The target was a DUF2383 domain-containing protein from Rhodobacterales. Its site centered on a helix where small alanines lay between acidic residues at one end and basic residues at the other.

Target sequence: MTLQQRVFPDYAAALRSAYEEEVSGESYFATLAEARDGRAREAFTLMTEMERVTARAVEPLLAAAGVQPSDRAMLLDEGRAAARALKDRSWRAHLLEMRDEYGAYVAEFEVVRAGAPDDLKHRVDLLIAHEVAIIDFARAELAGEPDSLAPLHRYLDRAAGI

The starting design was an 89-residue helical minibinder: SLLKEIEEVFDELAKRLLKKLRSENSEDSKRYRKLLVISTRALDKVEEGKLTKEDFEKFKEYMEEFAKELPEFKEKVDEFLELLKKFAK

Backbone model:
């Protein structure tokens, strides 16, 4: 599946989509972690926590914009379904997707940042940073770097300051 | 095996629905999401050994309604339901 940058009709729609995908992303990575061992399990477990903390960081933007997300249980089911559909995908295929295609999410989040209230833009910066951290992890892991998980840990340390 | 067969049909249905969700932001997005959730829950019950005949009839009713609204998925929905029925107790 090739990821493309989506165009949303307004800031509220883009923000809603970004938040909902952090919620479904939590269950997506958790489900992938459950099906794996070793490095893949470790990485997906960290990404699960990254999705969870990033969703929390974004929540004040929803309140400020009056945006109501879809039901949480439905979003978690969506993430599980997405992971289940990819159960036979290799670790390398996951890494290639993250390295080569997750830039589309960064581009979408830059649009969210442009529309966010000035006093909340720093929360969108975390939304952008978590995707960049995943991309950096994938690049390092594919390159065989022994400390490839460091970008994920640095993001979690940064996010803990919120 | 019969379990492998329904899992393969589900995977194909889910991949197509996820592709639509990624490429579209439309009124149909809610329908794609609901169909994905319903089919996932049905498969969960199959794997847990807990799918009742009553459950099957409810899943069939909901999924056929979505297939009417999303005719491009009708064939795969019908295929999934045909297999699902075989697990109903």
């Amino acid at each position: 599946m090739t990821l493309q940058q989506r165009v949303f009709p307004d800031y509220a729609a883009a923000l809603r989509s970004a938040y909902e995908e952090e919620v479904s992303g939590e269950s997506y990575f958790a489900t992938l972690a459950e099906a794996r061992d070793g490095r893949a399990r470790e990485a997906f477990t960290l990404m699960t926590e990254m999705e969870r903390v990033t969703a929390r960081a974004v929540e004040p933007l929803l309140a400020a914009a009056g945006v109501q997300p879809s039901d949480r249980a439905m979003l978690l089911d969506e993430g599980r379904a997405a992971a289940r559909a990819l159960k036979d995908r290799s670790w390398r295929a996951h890494l290639l997707e993250m390295r080569d295609e997750y830039g589309a999410y960064v581009a979408e989040f830059e649009v969210v940042r442009a529309g966010a209230p000035d006093d909340l833009k720093h929360r969108v910066d975390l939304l952008i940073a978590h995707e960049v951290a995943i991309i950096d992890f994938a690049r390092a892991e594919l390159a065989g770097e022994p400390d490839s998980l460091a970008p994920l840990h640095r993001y979690l340390d940064r996010a803990a300051g919120i | 095996s019969l379990l492998k067969e329904i899992e393969e049909v589900f995977d194909e249905l889910a991949k197509r629905l996820l592709k639509k969700l990624r490429s579209e932001n439309s009124e149909d997005s809610k329908r794609y999401r609901k169909l994905l959730v319903i089919s996932t829950r049905a498969l969960d019950k199959v794997e847990e050994g807990k799918l009742t005949k009553e459950d099957f009839e409810k899943f069939k009713e909901y999924m056929e309604e979505f297939a009417k609204e999303l005719p491009e998925f009708k064939e795969k929905v019908d295929e999934f339901l045909e297999l699902l029925k075989k697990f109903a107790k």

Every complex described here was modeled, and the binding outcomes were predicted from those models rather than measured.

## Step 1: A14T

With A14T in helix 1, the binder was predicted to bind worse than the starting design. A14 had only grazed target A85, and the variant could not be placed reliably. A branched threonine may have crowded that spot or suited the helix less well, and alanine stayed.

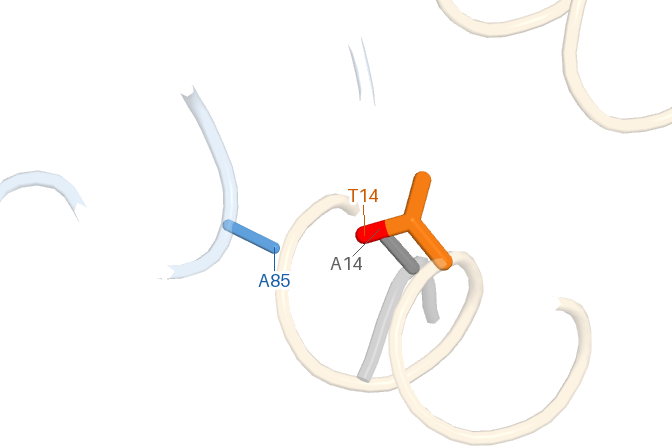
A14T beside target A85, with the old side chain in gray, the new one in orange and the target in blue. The close-ups each come from a single predicted structure, whose polar contacts are dashed; the text counts only contacts that most of the models share.

## Step 2: L36K and D44E

Predicted affinity decreased when L36K and D44E were made together in helix 2, so neither was kept. L36 had rested against target A81, and D44 had formed a salt bridge with target R80. No dependable pose emerged. Burying a lysine against alanine could have been costly, but the longer acid might also have contributed.

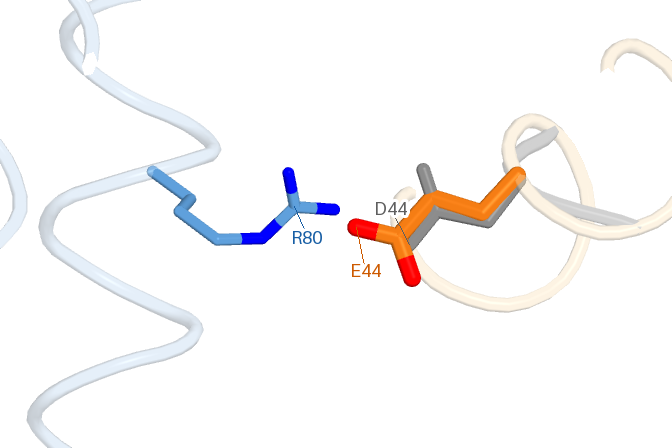
D44E and target R80, with the variant overlaid on the earlier pose.

## Step 3: R41N

R41N, in helix 2, lowered predicted affinity and was dropped. The arginine had paired with target D77, a salt bridge that a short, neutral asparagine cannot make. That loss was the likely cause, although the variant's position on the target was uncertain.

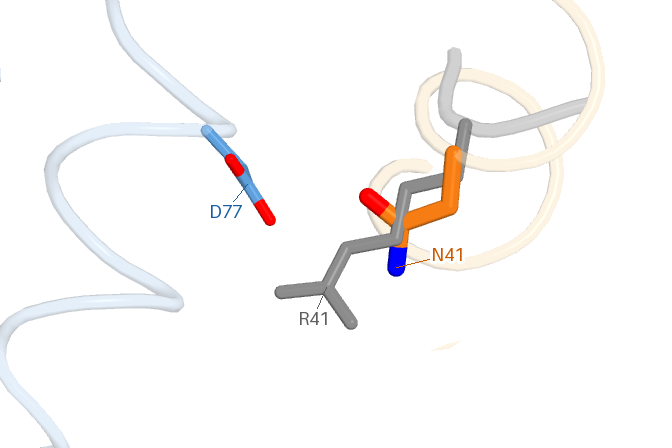
R41N beside target D77.

## Step 4: E7Y and R22Y

The helix 1 pair E7Y and R22Y was predicted to bind worse, leaving the starting design in place. E7 had formed a salt bridge with target R84. R22 had paired with target E21 and hydrogen-bonded to target Y105, while lying near the like charge of target R6. The tyrosines removed charges from both salt bridges, but without a trustworthy pose or single substitutions, neither could be blamed alone.

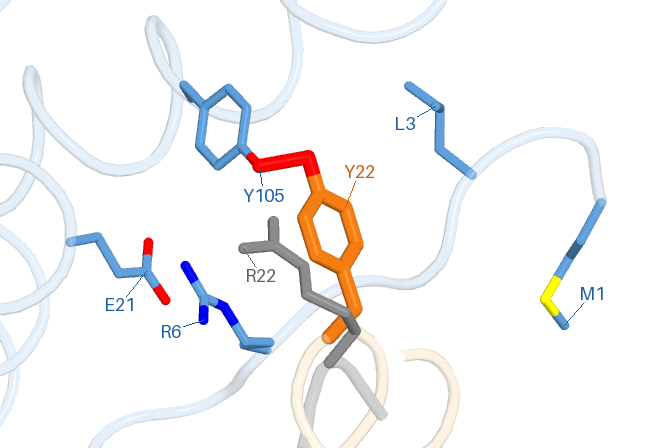
R22Y among target M1, L3, R6, E21 and Y105.

## Step 5: S29K and I38A

Together, S29K and I38A in helix 2 increased predicted affinity, giving a new best design so far. Neither original residue had a consistent target contact. K29 now just reached target E20, A38 remained out of contact, and binder L21 settled against target E78. Charge attraction or a small shift in helix packing could have helped, but the two substitutions were never separated.

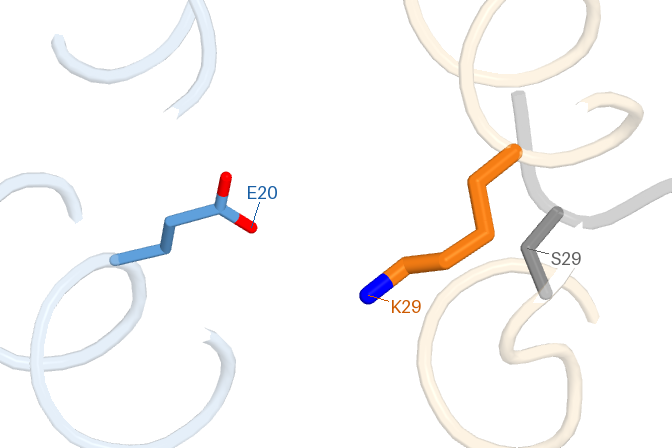
S29K beside target E20.

## Step 6: D11Y

Adding D11Y in helix 1 gave a design that was predicted to bind better, and it was carried forward. The aspartate had formed a salt bridge with target K87. Tyrosine hydrogen-bonded to that lysine and lay against target R84, A85 and K87, so it probably gained by covering more surface while keeping a polar link. Target R84 also acquired a salt bridge with binder D44 and lost its packing with binder F10.

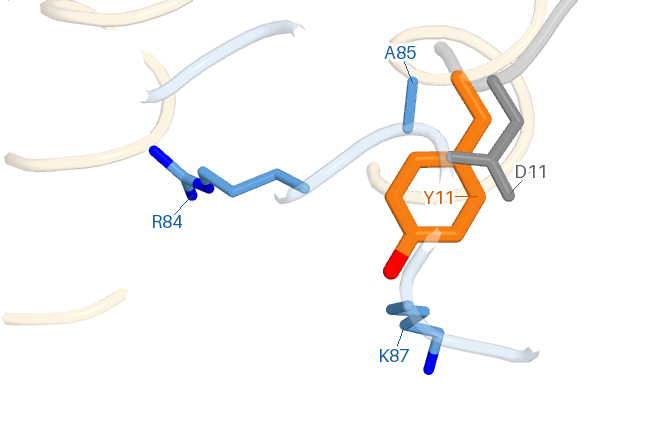
D11Y with target R84, A85 and K87.

## Step 7: K30E

Predicted affinity increased greatly with K30E, a charge reversal in helix 2 that joined the best design so far. The lysine had made no lasting contact, whereas glutamate hydrogen-bonded to S70 in a target loop. Binder R33 switched from hydrogen bonding with that serine to packing against it, and binder N25 met target F8 and P9. The large gain may have reflected this wider adjustment as well as the new bond.

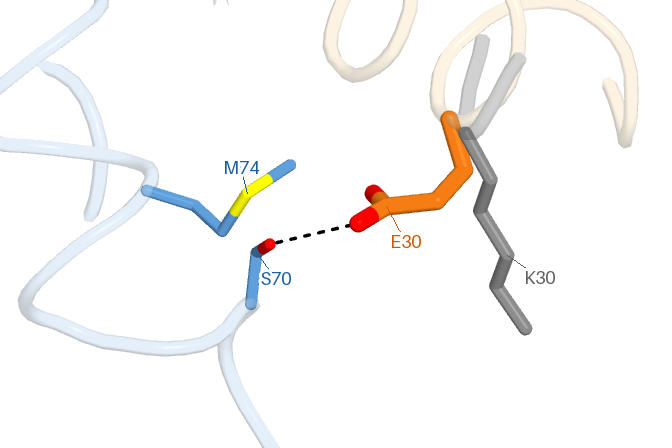
K30E with target S70 and M74.

## Step 8: L18A and D44H

L18A in helix 1, combined with D44H in helix 2, was predicted to bind far worse, and both were discarded. L18 had covered target A82, while D44 had bridged target R80 and R84. The variant had no reliable placement. It plausibly suffered from losing nonpolar bulk and a complementary charge, in unknown proportions.

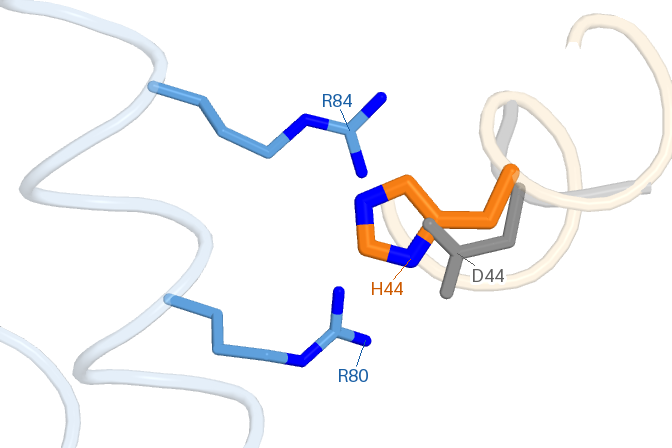
D44H with target R80 and R84, with the variant superimposed on the earlier pose.

## Step 9: E7D

Shortening a helix 1 acid through E7D left predicted affinity about the same, and glutamate was retained. By then E7 only brushed target K87, whereas D7 formed salt bridges with target R84 and K87. However, target R84 lost its contacts with binder Y11 and D44, so the gains and losses may have canceled.

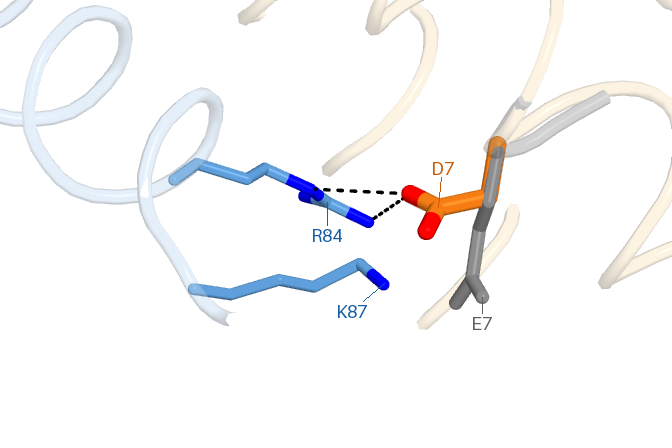
E7D with target R84 and K87.

## Step 10: R22E and E47W

With R22E in helix 1 and E47W in helix 2, predicted affinity decreased, and neither was adopted. In the best design so far, R22 lay against target L3 and R6, made hydrogen bonds with target Q4 and R6, and paired with target E108. Glutamate only skimmed target M1, L3 and R6.

W47 replaced a salt bridge to target R84 with packing. Binder T40 gained a hydrogen bond to that arginine, but binder N25, R33 and L43 lost some packing. Either substitution could have accounted for the decline.

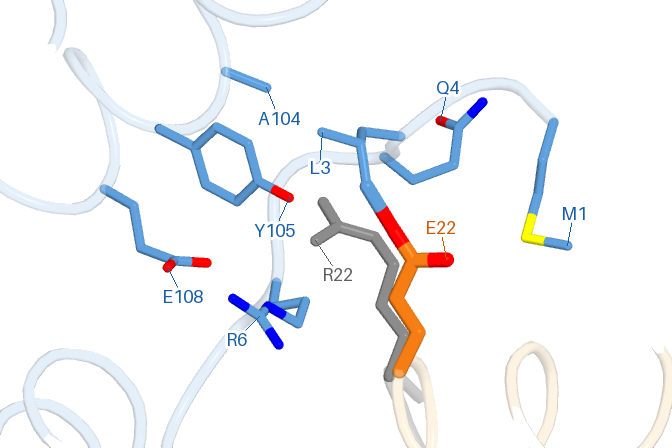
R22E among target residues including L3, Q4, R6 and E108.

## Step 11: R41H

The helix 2 variant R41H was predicted to bind worse and was set aside. Histidine still touched target D77 and hydrogen-bonded to it, but the salt bridge was gone, along with some packing by binder F10, Y11 and L43. Taken with R41N, this suggested that the position needed arginine's charge, its reach or both.

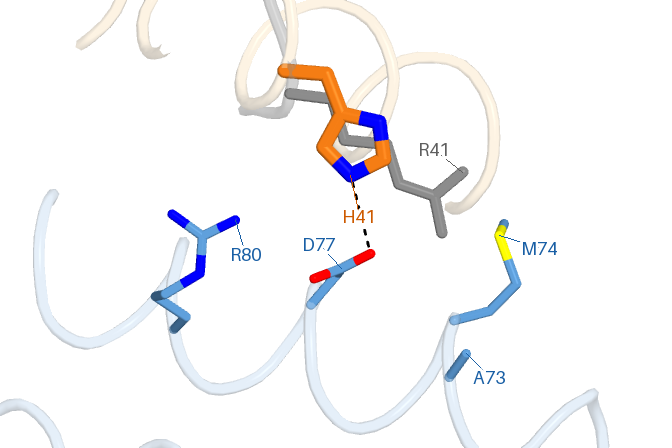
R41H with target A73, M74, D77 and R80.

## Step 12: E47D

E47D in helix 2 made no appreciable difference to predicted affinity, so E47 stayed. Both acids formed a salt bridge with target R84, although binder Y11 no longer leaned on that arginine in the variant. The flexible arginine apparently accommodated either length.

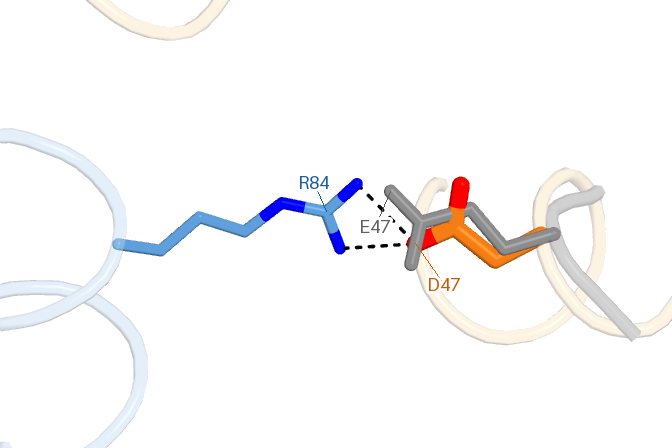
E47D beside target R84.

## Step 13: R22E and R33E

Reversing a charge on each of helices 1 and 2, with R22E and R33E, sharply decreased predicted affinity. Both arginines were kept. R33 had formed salt bridges with target E20 and E78 and lain against target S70, M74 and L75, while R22 had paired with target E108. No convincing pose remained, plausibly because the new glutamates would have faced acids. R33E was never tried alone, so its share was unclear.

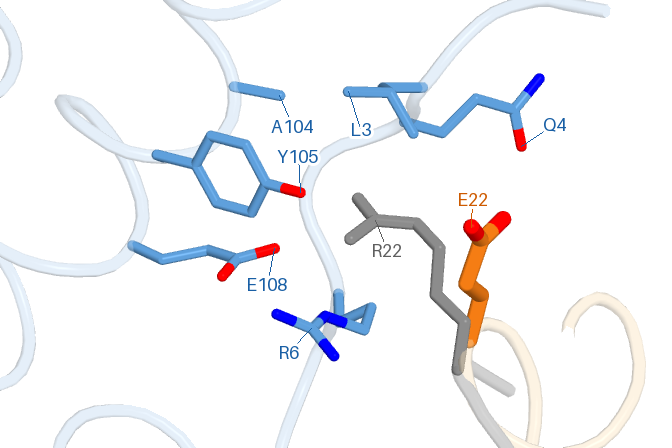
R22E overlaid on the earlier pose, near target residues including L3, R6, Y105 and E108.

## Step 14: F10R

The binder carrying F10R in helix 1 was predicted to bind far worse, and the substitution was rejected. Phenylalanine had sat on target A81, whereas arginine brought a positive charge close to target R84. Binder Y11 also lost packing with target R84 and K87, and binder N25 with target P9. Repulsion and the loss of nonpolar cover probably unsettled the interface.

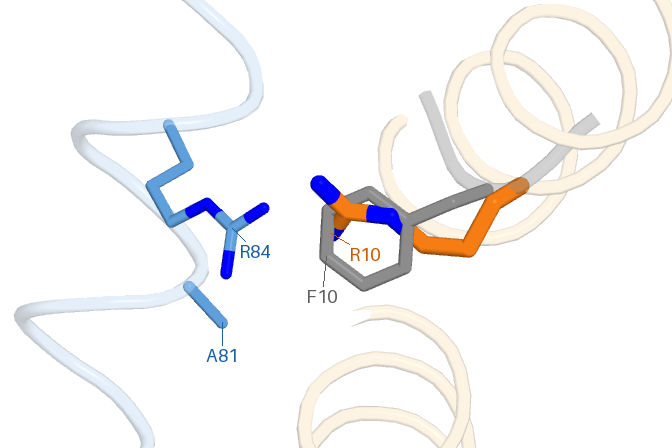
F10R with target A81 and R84.

## Step 15: N25L and T40Y

N25L in the loop between helices 1 and 2, together with T40Y in helix 2, increased predicted affinity, and both were kept. L25 met target F8 and P9 as asparagine had, but offered those rings a nonpolar partner. T40 had touched target A81, and the larger Y40 spread across target D77, R80 and A81.

Binder F10 and V37 gained packing with target R84 and E78, respectively. In exchange, binder L36 lost contact with target E78, binder D44 lost its salt bridge to target R80, and binder K29 traded one with target E20 for a place near the positive target R6. Better packing seemed to outweigh these costs, though neither substitution could be credited alone.

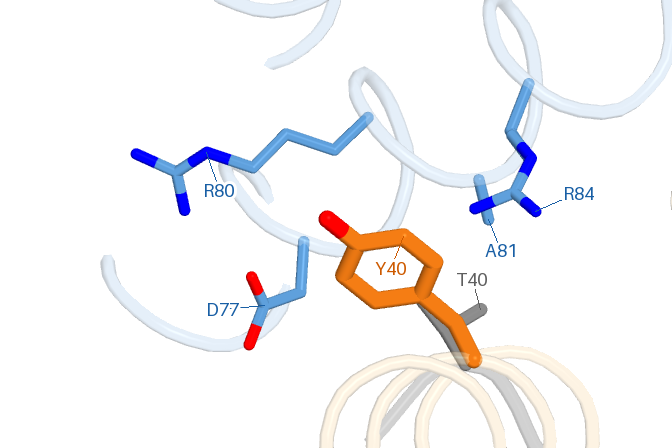
T40Y with target D77, R80, A81 and R84.

## The final design and what the target favored

The best design overall came from step 15 and carried D11Y, N25L, S29K, K30E, I38A and T40Y. It was predicted to bind far better than the start, with a confidently modeled interface.

Final sequence: SLLKEIEEVFYELAKRLLKKLRSELSEDKERYRKLLVASYRALDKVEEGKLTKEDFEKFKEYMEEFAKELPEFKEKVDEFLELLKKFAK

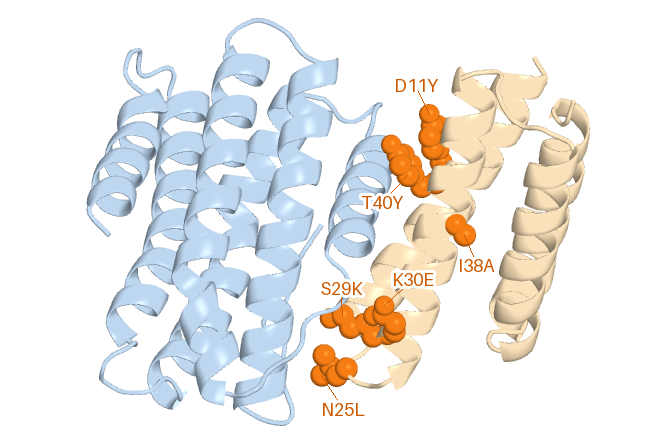
The final complex, with the target in pale blue, the binder in pale orange and the substituted side chains as orange spheres.

The predictions favored substantial nonpolar or aromatic side chains over target A81 and A82, supplied by binder F10, L18, L36 and Y40. At the edges, they favored tyrosine at binder position 11 against target K87 and, most strongly, glutamate at position 30 near target S70. Leucine at position 25 suited target F8 and P9, although its support came only from a paired substitution.

Around this core, the preferred models matched charges. Binder R22, R33 and R41 faced target E108, the E20 and E78 pair, and D77, respectively. Acids at binder positions 7 and 47 faced the basic patch around target R84, where either aspartate or glutamate served.

The predictions argued against a positive charge at binder position 10, threonine at 14 and shorter, neutral residues at 41. Less directly, paired substitutions warned against replacing the arginines at 22 and 33, the leucines at 18 and 36 or the aspartate at 44.